# Fitting an antibody to a charged patch on a DUF4279 protein

Charged side chains and exposed backbone are comfortable in water, so a binder that covers them has to replace the interactions it takes away. That was the problem posed by this site on a DUF4279 domain-containing protein from Burkholderiales, where arginines lay close to acidic residues, among alanines and glycines that offered little hydrophobic surface.

Target sequence: MSESGSDRDFVSSVGLIITGAQLRPDEVTATLGMEPDECWRRGDSKRVGAELHEWGGWKKRLQRRDDRDPFSLELRLWADLLKGKVTELRCLRDAGCNLTLDCFISISGAALVEINPELQRDLSTLGIDLSFAIWASTDAG

The starting binder was an antibody Fv: VH: QVQLVQSGAEVKKPGASVKVSCKAFGYTFTSYFMHWVRQAPGQGLEWVGWIFPKNGNTKYAQKFQGRVTMTRDTSISTAYMELSRLRSDDTAVYYCARDRRLYVPEDEQVWGQGTMVTVSS VL: DIQMTQSPSSVSASVGDRVTIACRASQDVNDYVNWYQQRPGKAPQLLIYAADTLQSGVPSRFSGSGSGTDFTLTINSLQPEDFATYYCQQDRSYPYTFGGGTKLEIK

In silico complex, binder last:
């Protein structure tokens, strides 16, 4: 297993994405005690184009700060931020919202991603989906 | 047995402040939004704002911004609404109301009995 | 603020009648409209949320419809306990504004 050696070999971010047909973004913010990066209600115009959002949304992302940090650090940060909010997350799910930790990974070549058993257990208690969007390119040559 | 019990009627002079309490029974106080709604005599309903008791976050209608403060004491499951610089058109019944959670059909909105606040010159 | 305009302001009707109450929003509120019933001397009670969804325990003679700016509450086969004041409310945008109310009186 080799790591790519380019300046942008490994870029990652993990977002908490909450969507729902009747989602009220300010109430999500109050419930979680966190400001979103982006939010909207069902029927709001999308930022680009004339299309309307089919559901409400609330998004907050954390980005990797150091290329040498393991990807799982961002997941650990989310697990720690959400640790005391399991009841609130359940209330949002019971209200019909979908909750996802959206893991974006962009890499040149190959990389190793490890999620240890403690982190897996902590994430599972949150009761939210993990989703991975992986963009990989191969160097010419 | 979910119930909200509000403090008693108040008579105030213009310029004074009033603080209405709303004590919650029979449910987890910190898990539900608490709204405040008022109704002037013979008039309709007017939303004042909400508080989320777990963290104390609030949202106020713009017309009350700067005059209303909503607080809570989680140790006694009680929400408060304080309205300052009272004027005669603040005369109303003030209700607290626990909102339902959005897609929990068994949850209901629960309203307090109302607190009459009279502001007379 | 989004204004909610109700009509009529009052209506007289008999037990067994069908009554329709209208509510118009000054801006598009999608389906973020609630309907409340308030009996004399009592706190309001939620009847309908999301324009057309009955709150648990509300009799099926009540129904709601509409989206965007035009909404209706319909009461089929009025009962004696239905004589009250009815309010629409939008909860799309702060402040959550109510309509002026419709008083339903026995004829």
């Amino acid at each position: 297993m080799s790591e790519s050696g380019s300046d942008r070999d490994f870029v990652s971010s993990v977002g908490l994405i909450i969507t729902g047909a009747q989602l009220r973004p300010d109430e999500v913010t109050a419930t979680l005690g966190m400001e979103p990066d982006e939010c909207w209600r069902r029927g709001d115009s999308k930022r680009v184009g004339a299309e309307l959002h089919e559901w409400g949304g609330w998004k907050k992302r954390l980005q990797r700060r150091d290329d040498r940090d393991p990807f799982s650090l961002e997941l650990r940060l989310w697990a720690d931020l959400l640790k005391g909010k399991v009841t609130e997350l359940r209330c949002l799910r019971d209200a019909g919202c979908n909750l996802t930790l959206d893991c974006f990974i962009s890499i040149s070549g190959a990389a190793l991603v490890e999620i240890n058993p403690e982190l897996q257990r902590d994430l599972s208690t949150l009761g939210i989906d993990l989703s991975f969007a992986i963009w990989a390119s191969t160097d010419a040559g | 047995q979910v119930q909200l019990v509000q403090s008693g009627a108040e008579v105030k002079k213009p310029g004074a402040s009033v603080k209405v309490s709303c004590k919650a029974f029979g449910y987890t106080f910190t898990s539900y939004f608490m709204h405040w709604v008022r109704q002037a005599p013979g008039q309709g309903l007017e939303w004042v704002g909400w508080i989320f008791p777990k963290n104390g976050n609030t949202k106020y209608a713009q017309k009350f911004q700067g005059r209303v403060t909503m607080t809570r004491d989680t140790s006694i499951s009680t929400a408060y609404m304080e309205l300052s610089r009272l004027r005669s058109d603040d005369t109303a019944v003030y209700y607290c109301a626990r909102d339902r959670r959005l897609y929990v059909p068994e949850d209901e909105q629960v309203w307090g009995q109302g607190t009459m606040v009279t502001v007379s010159s | 603020d989004i204004q909610m305009t109700q009509s009529p302001s009052s209506v007289s009707a008999s037990v067994g009648d069908r009554v329709t109450i209208a509510c118009r929003a000054s801006q598009d509120v999608n389906d973020y409209v609630n309907w409340y019933q308030q009996r004399p001397g009592k706190a309001p009670q939620l009847l309908i949320y999301a324009a057309d969804t009955l709150q648990s325990g509300v009799p099926s003679r009540f129904s709601g419809s509409g989206s965007g700016t035009d909404f209706t509450l319909t009461i089929n086969s009025l009962q004696p306990e239905d004589f009250a004041t009815y309010y629409c409310q939008q909860d799309r945008s702060y402040p959550y504004t109510f309509g002026g109310g419709t008083k339903l009186e026995i004829k």

Residues are numbered sequentially along each chain, with binder residues labelled VH or VL. Every structure here was computed, and every binding outcome is a prediction from those models rather than a measurement. Each candidate was made from the current lead, initially the starting Fv, and compared with it.

## 1. VL arginine 92 to aspartate

Changing VL arginine 92 to aspartate, in CDR-L3, was predicted to diminish binding. The arginine had formed a salt bridge with target Asp44 and a backbone hydrogen bond to target Arg41. The candidate could not be placed reliably on the target, but repulsion between Asp44 and the new carboxylate was a plausible cause.

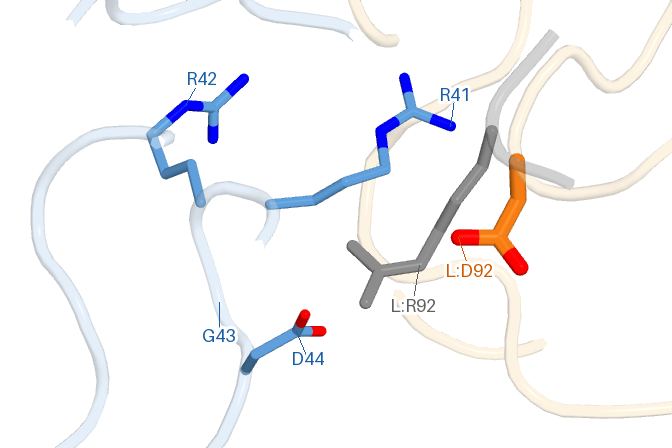
VL arginine 92 (gray) to aspartate (orange), with target Arg41, Arg42, Gly43 and Asp44 in blue. Throughout, dashed lines are the polar contacts of just the one model drawn; the discussion ignores those that don't recur across predictions.

## 2. VH lysine 54 to alanine

Mutating VH lysine 54 to alanine, in CDR-H2, left predicted binding about the same. The lysine's packing and salt bridge with target Glu88 disappeared, and alanine made no lasting contact. Elsewhere, VH Phe52 gained contact with target Cys91, and VH Tyr103 formed a backbone-to-backbone hydrogen bond with target Ala95. These gains may have offset the loss, and the current lead stayed.

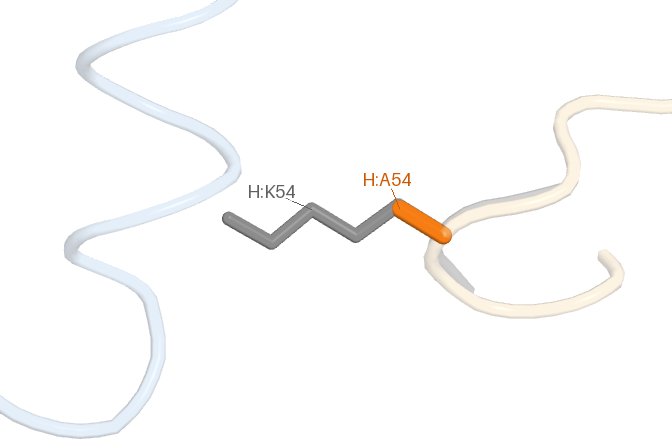
VH lysine 54 to alanine, with the old binder overlaid on the new pose and no target residue near enough to draw.

## 3. VL arginine 92 to glutamine

The candidate taking VL arginine 92 to glutamine was expected to be a weaker binder, and its position on the target was uncertain. Glutamine is long and polar but cannot form a salt bridge with target Asp44. Since even a neutral replacement fell short, the positive charge itself probably mattered.

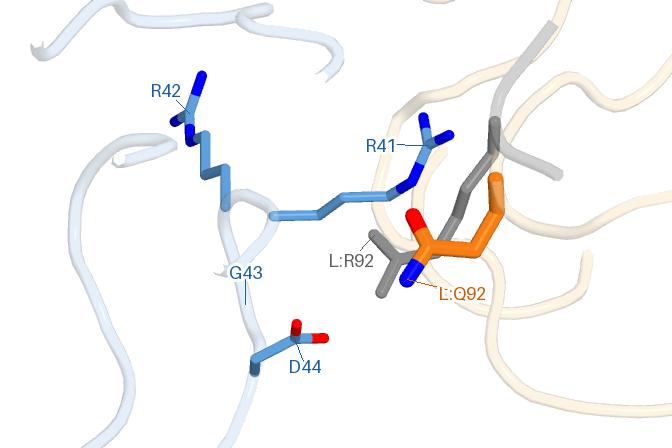
VL arginine 92 to glutamine, beside target Arg41 through Asp44.

## 4. VL aspartate 31 to tryptophan

The modelled interface deteriorated on changing VL aspartate 31 to tryptophan in CDR-L1. The aspartate had formed a salt bridge with target Arg42. An indole ring can stack against arginine, but no dependable arrangement emerged here. Lost charge, added bulk or both could have been responsible.

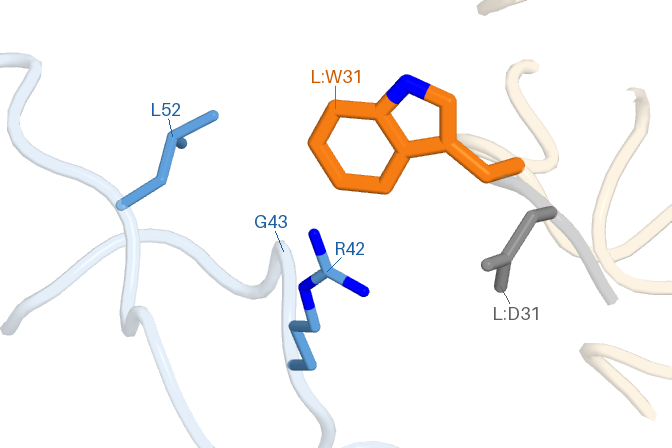
VL aspartate 31 to tryptophan, near target Arg42, Gly43 and Leu52.

## 5. VH tryptophan 50 to alanine

In CDR-H2, mutating VH tryptophan 50 to alanine lowered predicted binding. The tryptophan had rested against Ala30 in a target helix. The new complex was too uncertain to read, although a methyl group seemed unlikely to fill the space left by the broad ring.

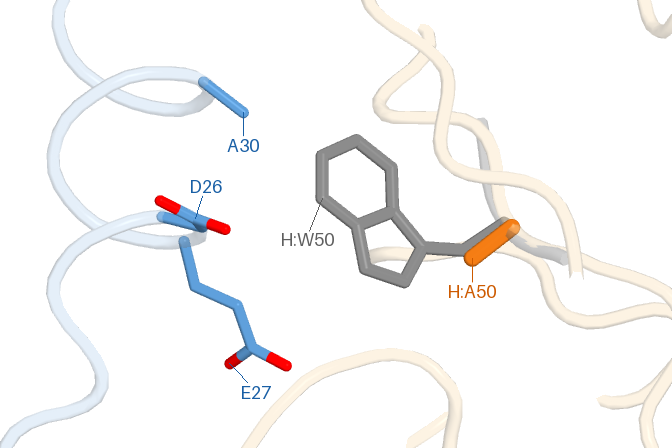
VH tryptophan 50 to alanine, overlaid on the earlier pose with target Asp26, Glu27 and Ala30.

## 6. VH phenylalanine 33 to asparagine

Changing VH phenylalanine 33 to asparagine, in CDR-H1, was expected to give a weaker binder. The ring had covered target Glu27 and Ala30 on the same helix, and without it the model found no convincing fit. A smaller, polar amide was probably a poor substitute for that flat packing surface.

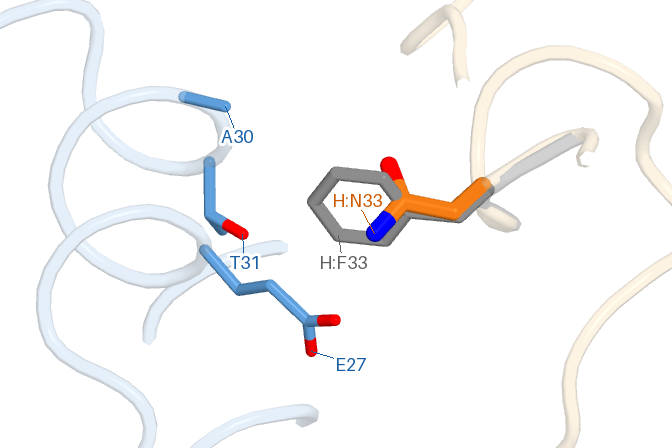
VH phenylalanine 33 to asparagine, overlaid on the earlier pose with target Glu27, Ala30 and Thr31.

## 7. VH asparagine 55 to glutamine

Taking VH asparagine 55 to glutamine, in CDR-H2, was predicted to diminish binding. The asparagine had hydrogen-bonded to the backbone of target Ala30. Glutamine carries the same amide one carbon farther out, which may have spoiled the geometry, though the candidate's contacts could not be assigned with confidence.

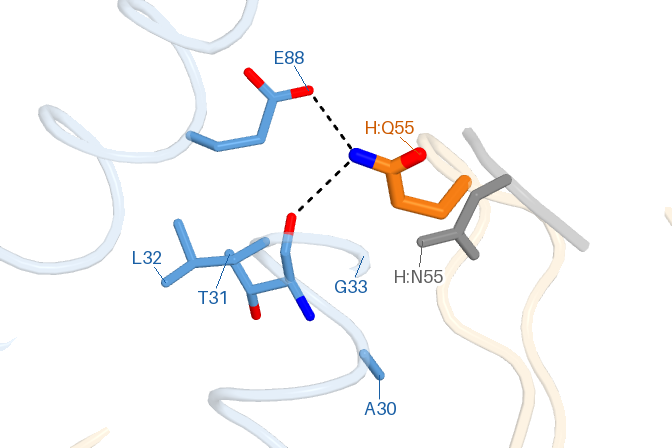
VH asparagine 55 to glutamine, near target Ala30 through Gly33 and Glu88.

## 8. VH asparagine 55 to aspartate

With the mutation of VH asparagine 55 to aspartate, the modelled interface deteriorated and the binding mode was left unresolved. Aspartate matches asparagine in size, but its charged side chain cannot donate a hydrogen bond to a backbone carbonyl such as that of target Ala30. Together with the glutamine result, this suggested a need for a donor of a particular length.

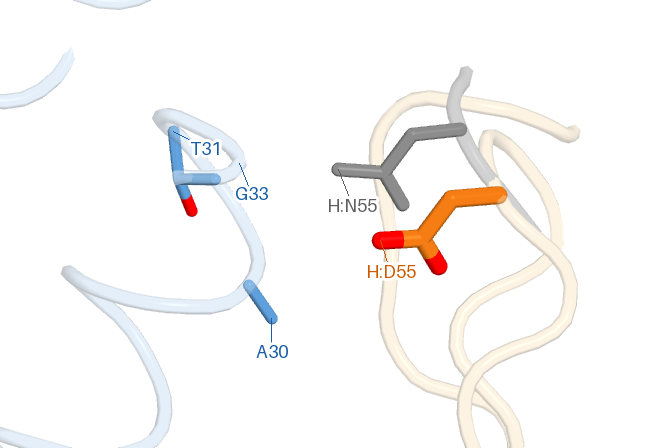
VH asparagine 55 to aspartate, beside target Ala30, Thr31 and Gly33.

## 9. VH tyrosine 103 to aspartate

Changing VH tyrosine 103 to aspartate, in CDR-H3, was predicted to boost binding greatly, and this candidate became the current lead. Tyrosine had lain against target Gln22, Ala95 and Gly96. Aspartate nestled against target Gly20, Ala21, Gln22 and Gly96 and hydrogen-bonded to the backbone of Ala21 and Gln22, while its own backbone bonded to that of target Ala95.

Backbone NH groups are good partners for a carboxylate, which probably explained why the small residue outdid the ring. Elsewhere, VL Tyr96 gained contact with target Arg24, VL Arg92 came near the like-charged target Arg41, and VH Lys59 lost its salt bridge with target Asp26.

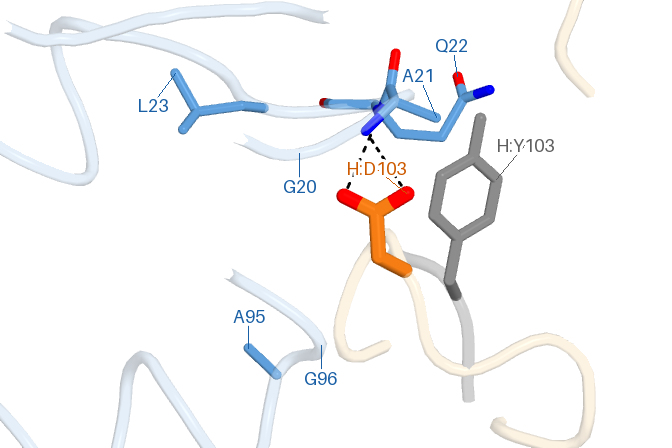
VH tyrosine 103 to aspartate, with the old binder overlaid on the new pose near target Gly20 through Leu23, Ala95 and Gly96.

## 10. VL asparagine 30 to tryptophan

The candidate changing VL asparagine 30 to tryptophan, in CDR-L1, was expected to be a far weaker binder. In the current lead, the asparagine hydrogen-bonded to the backbone of target Gly43. Tryptophan may have been too bulky to approach the main chain in the same way, but there was no trustworthy structure to confirm this.

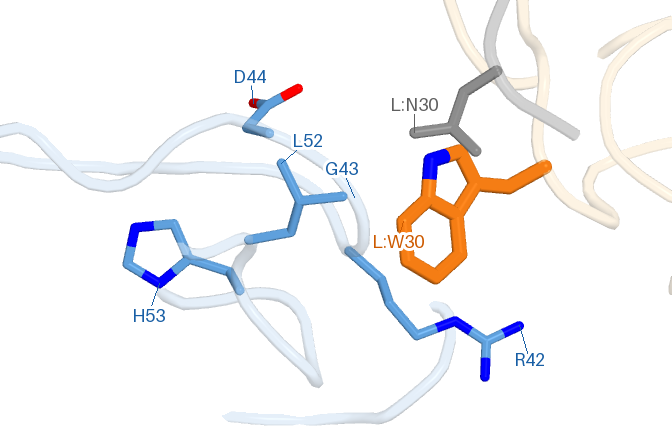
VL asparagine 30 to tryptophan, near target Arg42, Gly43, Asp44, Leu52 and His53.

## 11. VL arginine 92 to tyrosine

Mutating VL arginine 92 to tyrosine sharply reduced predicted binding and left the docking in doubt. It removed a positive charge near target Arg41, but also the partner for target Asp44. As with aspartate and glutamine, the missing salt bridge was the simplest explanation.

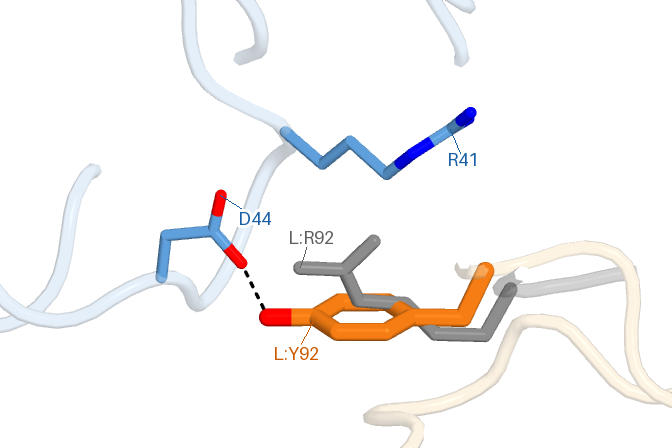
VL arginine 92 to tyrosine, with target Arg41 and Asp44.

## 12. VH lysine 54 to leucine

The modelled interface improved on changing VH lysine 54 to leucine, and the mutation joined VH Asp103 in the current lead. By this stage the lysine had been touching target Thr87 and Glu88 without a salt bridge. Leucine kept those contacts, while VH Phe52 gained packing against target Cys91 and VL Tyr32 against target Arg42.

Alanine had made little difference in the starting Fv, so the charge looked dispensable. Leucine may have helped by offering enough nonpolar surface to reach the helix, with no charged group to pull out of water.

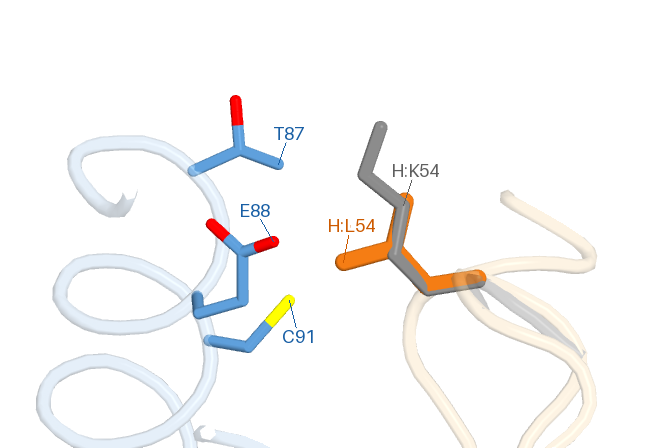
VH lysine 54 to leucine, beside target Thr87, Glu88 and Cys91.

## 13. VH arginine 101 to valine

In CDR-H3, taking VH arginine 101 to valine was predicted to diminish binding. Both residues leaned on target Ala95, so the contacts did not explain the difference. Valine branches close to the backbone and might have suited the loop's shape less well.

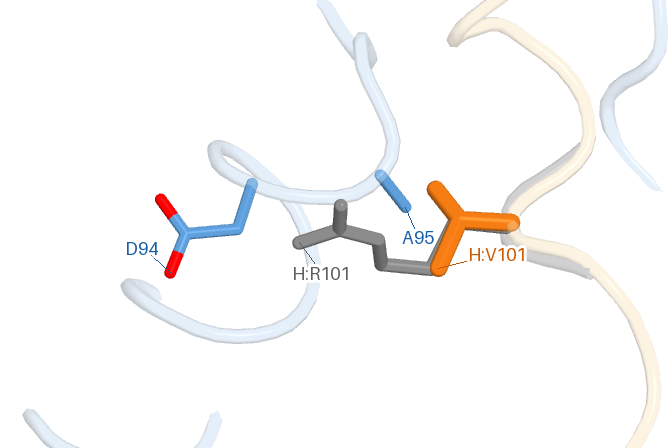
VH arginine 101 to valine, near target Asp94 and Ala95.

## 14. VH arginine 101 to leucine

Changing VH arginine 101 to leucine left expected binding essentially level, and the current lead kept its arginine. Leucine also maintained the contact with target Ala95. Read alongside valine, this hinted that side-chain length or shape counted for more here than charge.

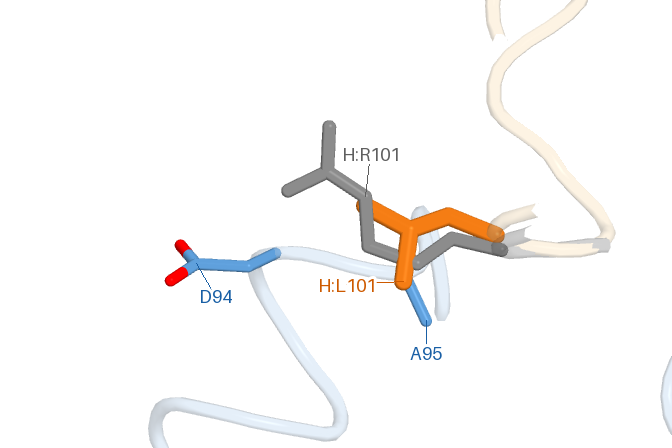
VH arginine 101 to leucine, near target Asp94 and Ala95.

## 15. VH aspartate 99 to asparagine

Mutating VH aspartate 99 to asparagine, also in CDR-H3, made little difference to predicted binding and was not carried forward. The aspartate had formed a salt bridge with target Arg24 while sitting near the negative target Glu27. Asparagine only grazed Arg24. Losing an attraction and a repulsion together may have roughly cancelled out.

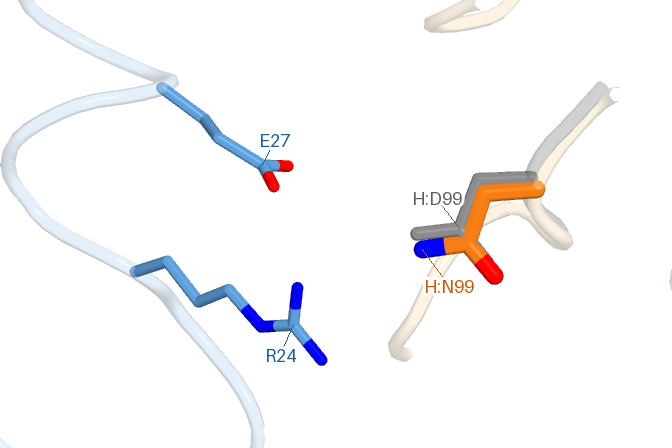
VH aspartate 99 to asparagine, with target Arg24 and Glu27.

## 16. VL tyrosine 32 to arginine

On changing VL tyrosine 32 to arginine, in CDR-L1, the modelled interface deteriorated severely. Tyrosine had packed against target Arg41 and Arg42 and hydrogen-bonded to the Arg42 backbone. The new arginine kept that bond and the Arg41 contact, but lost the Arg42 packing and brought positive charge close to both. Repulsion was the likely cause.

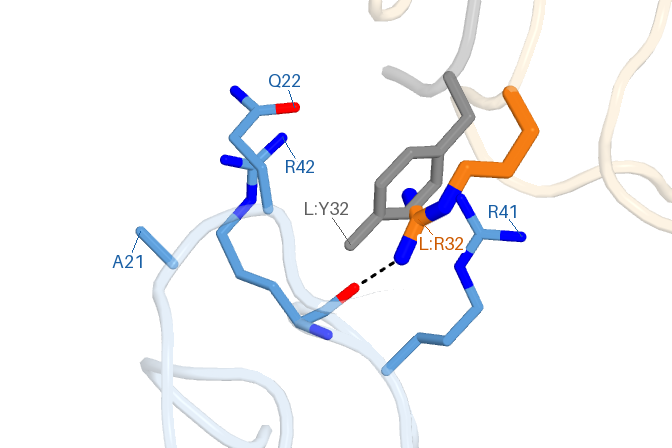
VL tyrosine 32 to arginine, near target Ala21, Gln22, Arg41 and Arg42.

## 17. VH aspartate 103 to proline

The candidate taking VH aspartate 103 to proline was expected to be a weaker binder. Proline made no persistent contact, consistent with its having neither a carboxylate for the backbone of target Ala21 and Gln22 nor a backbone NH. VH Leu102 also lost contact with target Arg24, and VH Val104 with target Ala95, suggesting that the loop had shifted.

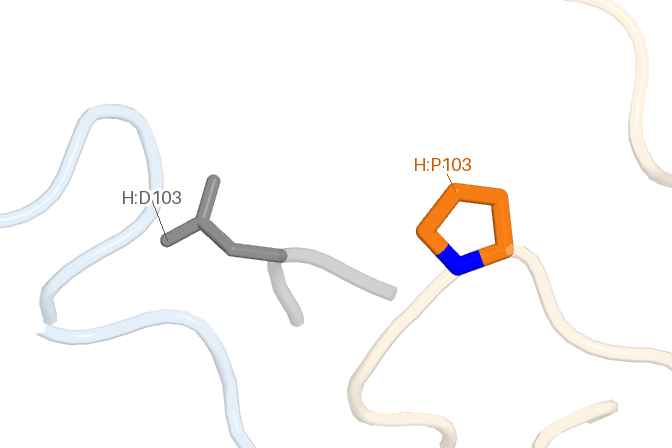
VH aspartate 103 to proline, with the old binder overlaid on the new pose and no target residue near enough to draw.

## What the predictions favored

The best design was candidate 12, which combined VH tyrosine 103 to aspartate with VH lysine 54 to leucine. It was predicted to bind far more strongly than the starting Fv. Its interface was modelled with confidence and again included the salt bridge between VH Lys59 and target Asp26.

Final sequence: VH: QVQLVQSGAEVKKPGASVKVSCKAFGYTFTSYFMHWVRQAPGQGLEWVGWIFPLNGNTKYAQKFQGRVTMTRDTSISTAYMELSRLRSDDTAVYYCARDRRLDVPEDEQVWGQGTMVTVSS VL: DIQMTQSPSSVSASVGDRVTIACRASQDVNDYVNWYQQRPGKAPQLLIYAADTLQSGVPSRFSGSGSGTDFTLTINSLQPEDFATYYCQQDRSYPYTFGGGTKLEIK

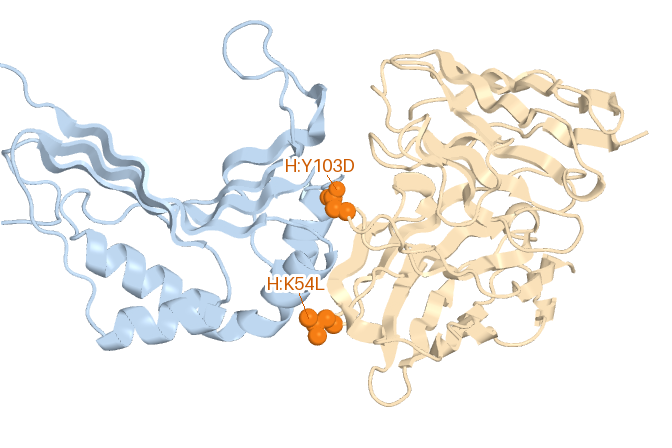
The final complex, with the target in pale blue, the binder in pale orange, and the mutated side chains VH Leu54 and Asp103 as orange spheres.

Against exposed target backbone, the predictions favored short polar side chains. The clearest case was VH Asp103 at target Ala21 and Gln22, supported by VH Asn55 at target Ala30 and VL Asn30 at target Gly43.

Against the helices, they favored nonpolar packing: aromatic rings at VH 33 and 50 over target Glu27 and Ala30, and leucine at VH 54 beside target Thr87 and Glu88. There was some freedom at VH 101, where arginine and leucine fared alike, and at VH 99, which accepted aspartate or asparagine.

Along target Arg41 to Asp44, they favored matching charge residue by residue, with VL Asp31 for Arg42, VL Arg92 for Asp44, and the neutral ring of VL Tyr32 against the arginines. The changes to avoid were positive charge at VL 32, loss of arginine at VL 92, tryptophan at VL 30 or 31, small residues at VH 33 or 50, a longer or acidic side chain at VH 55, valine at VH 101 and proline at VH 103.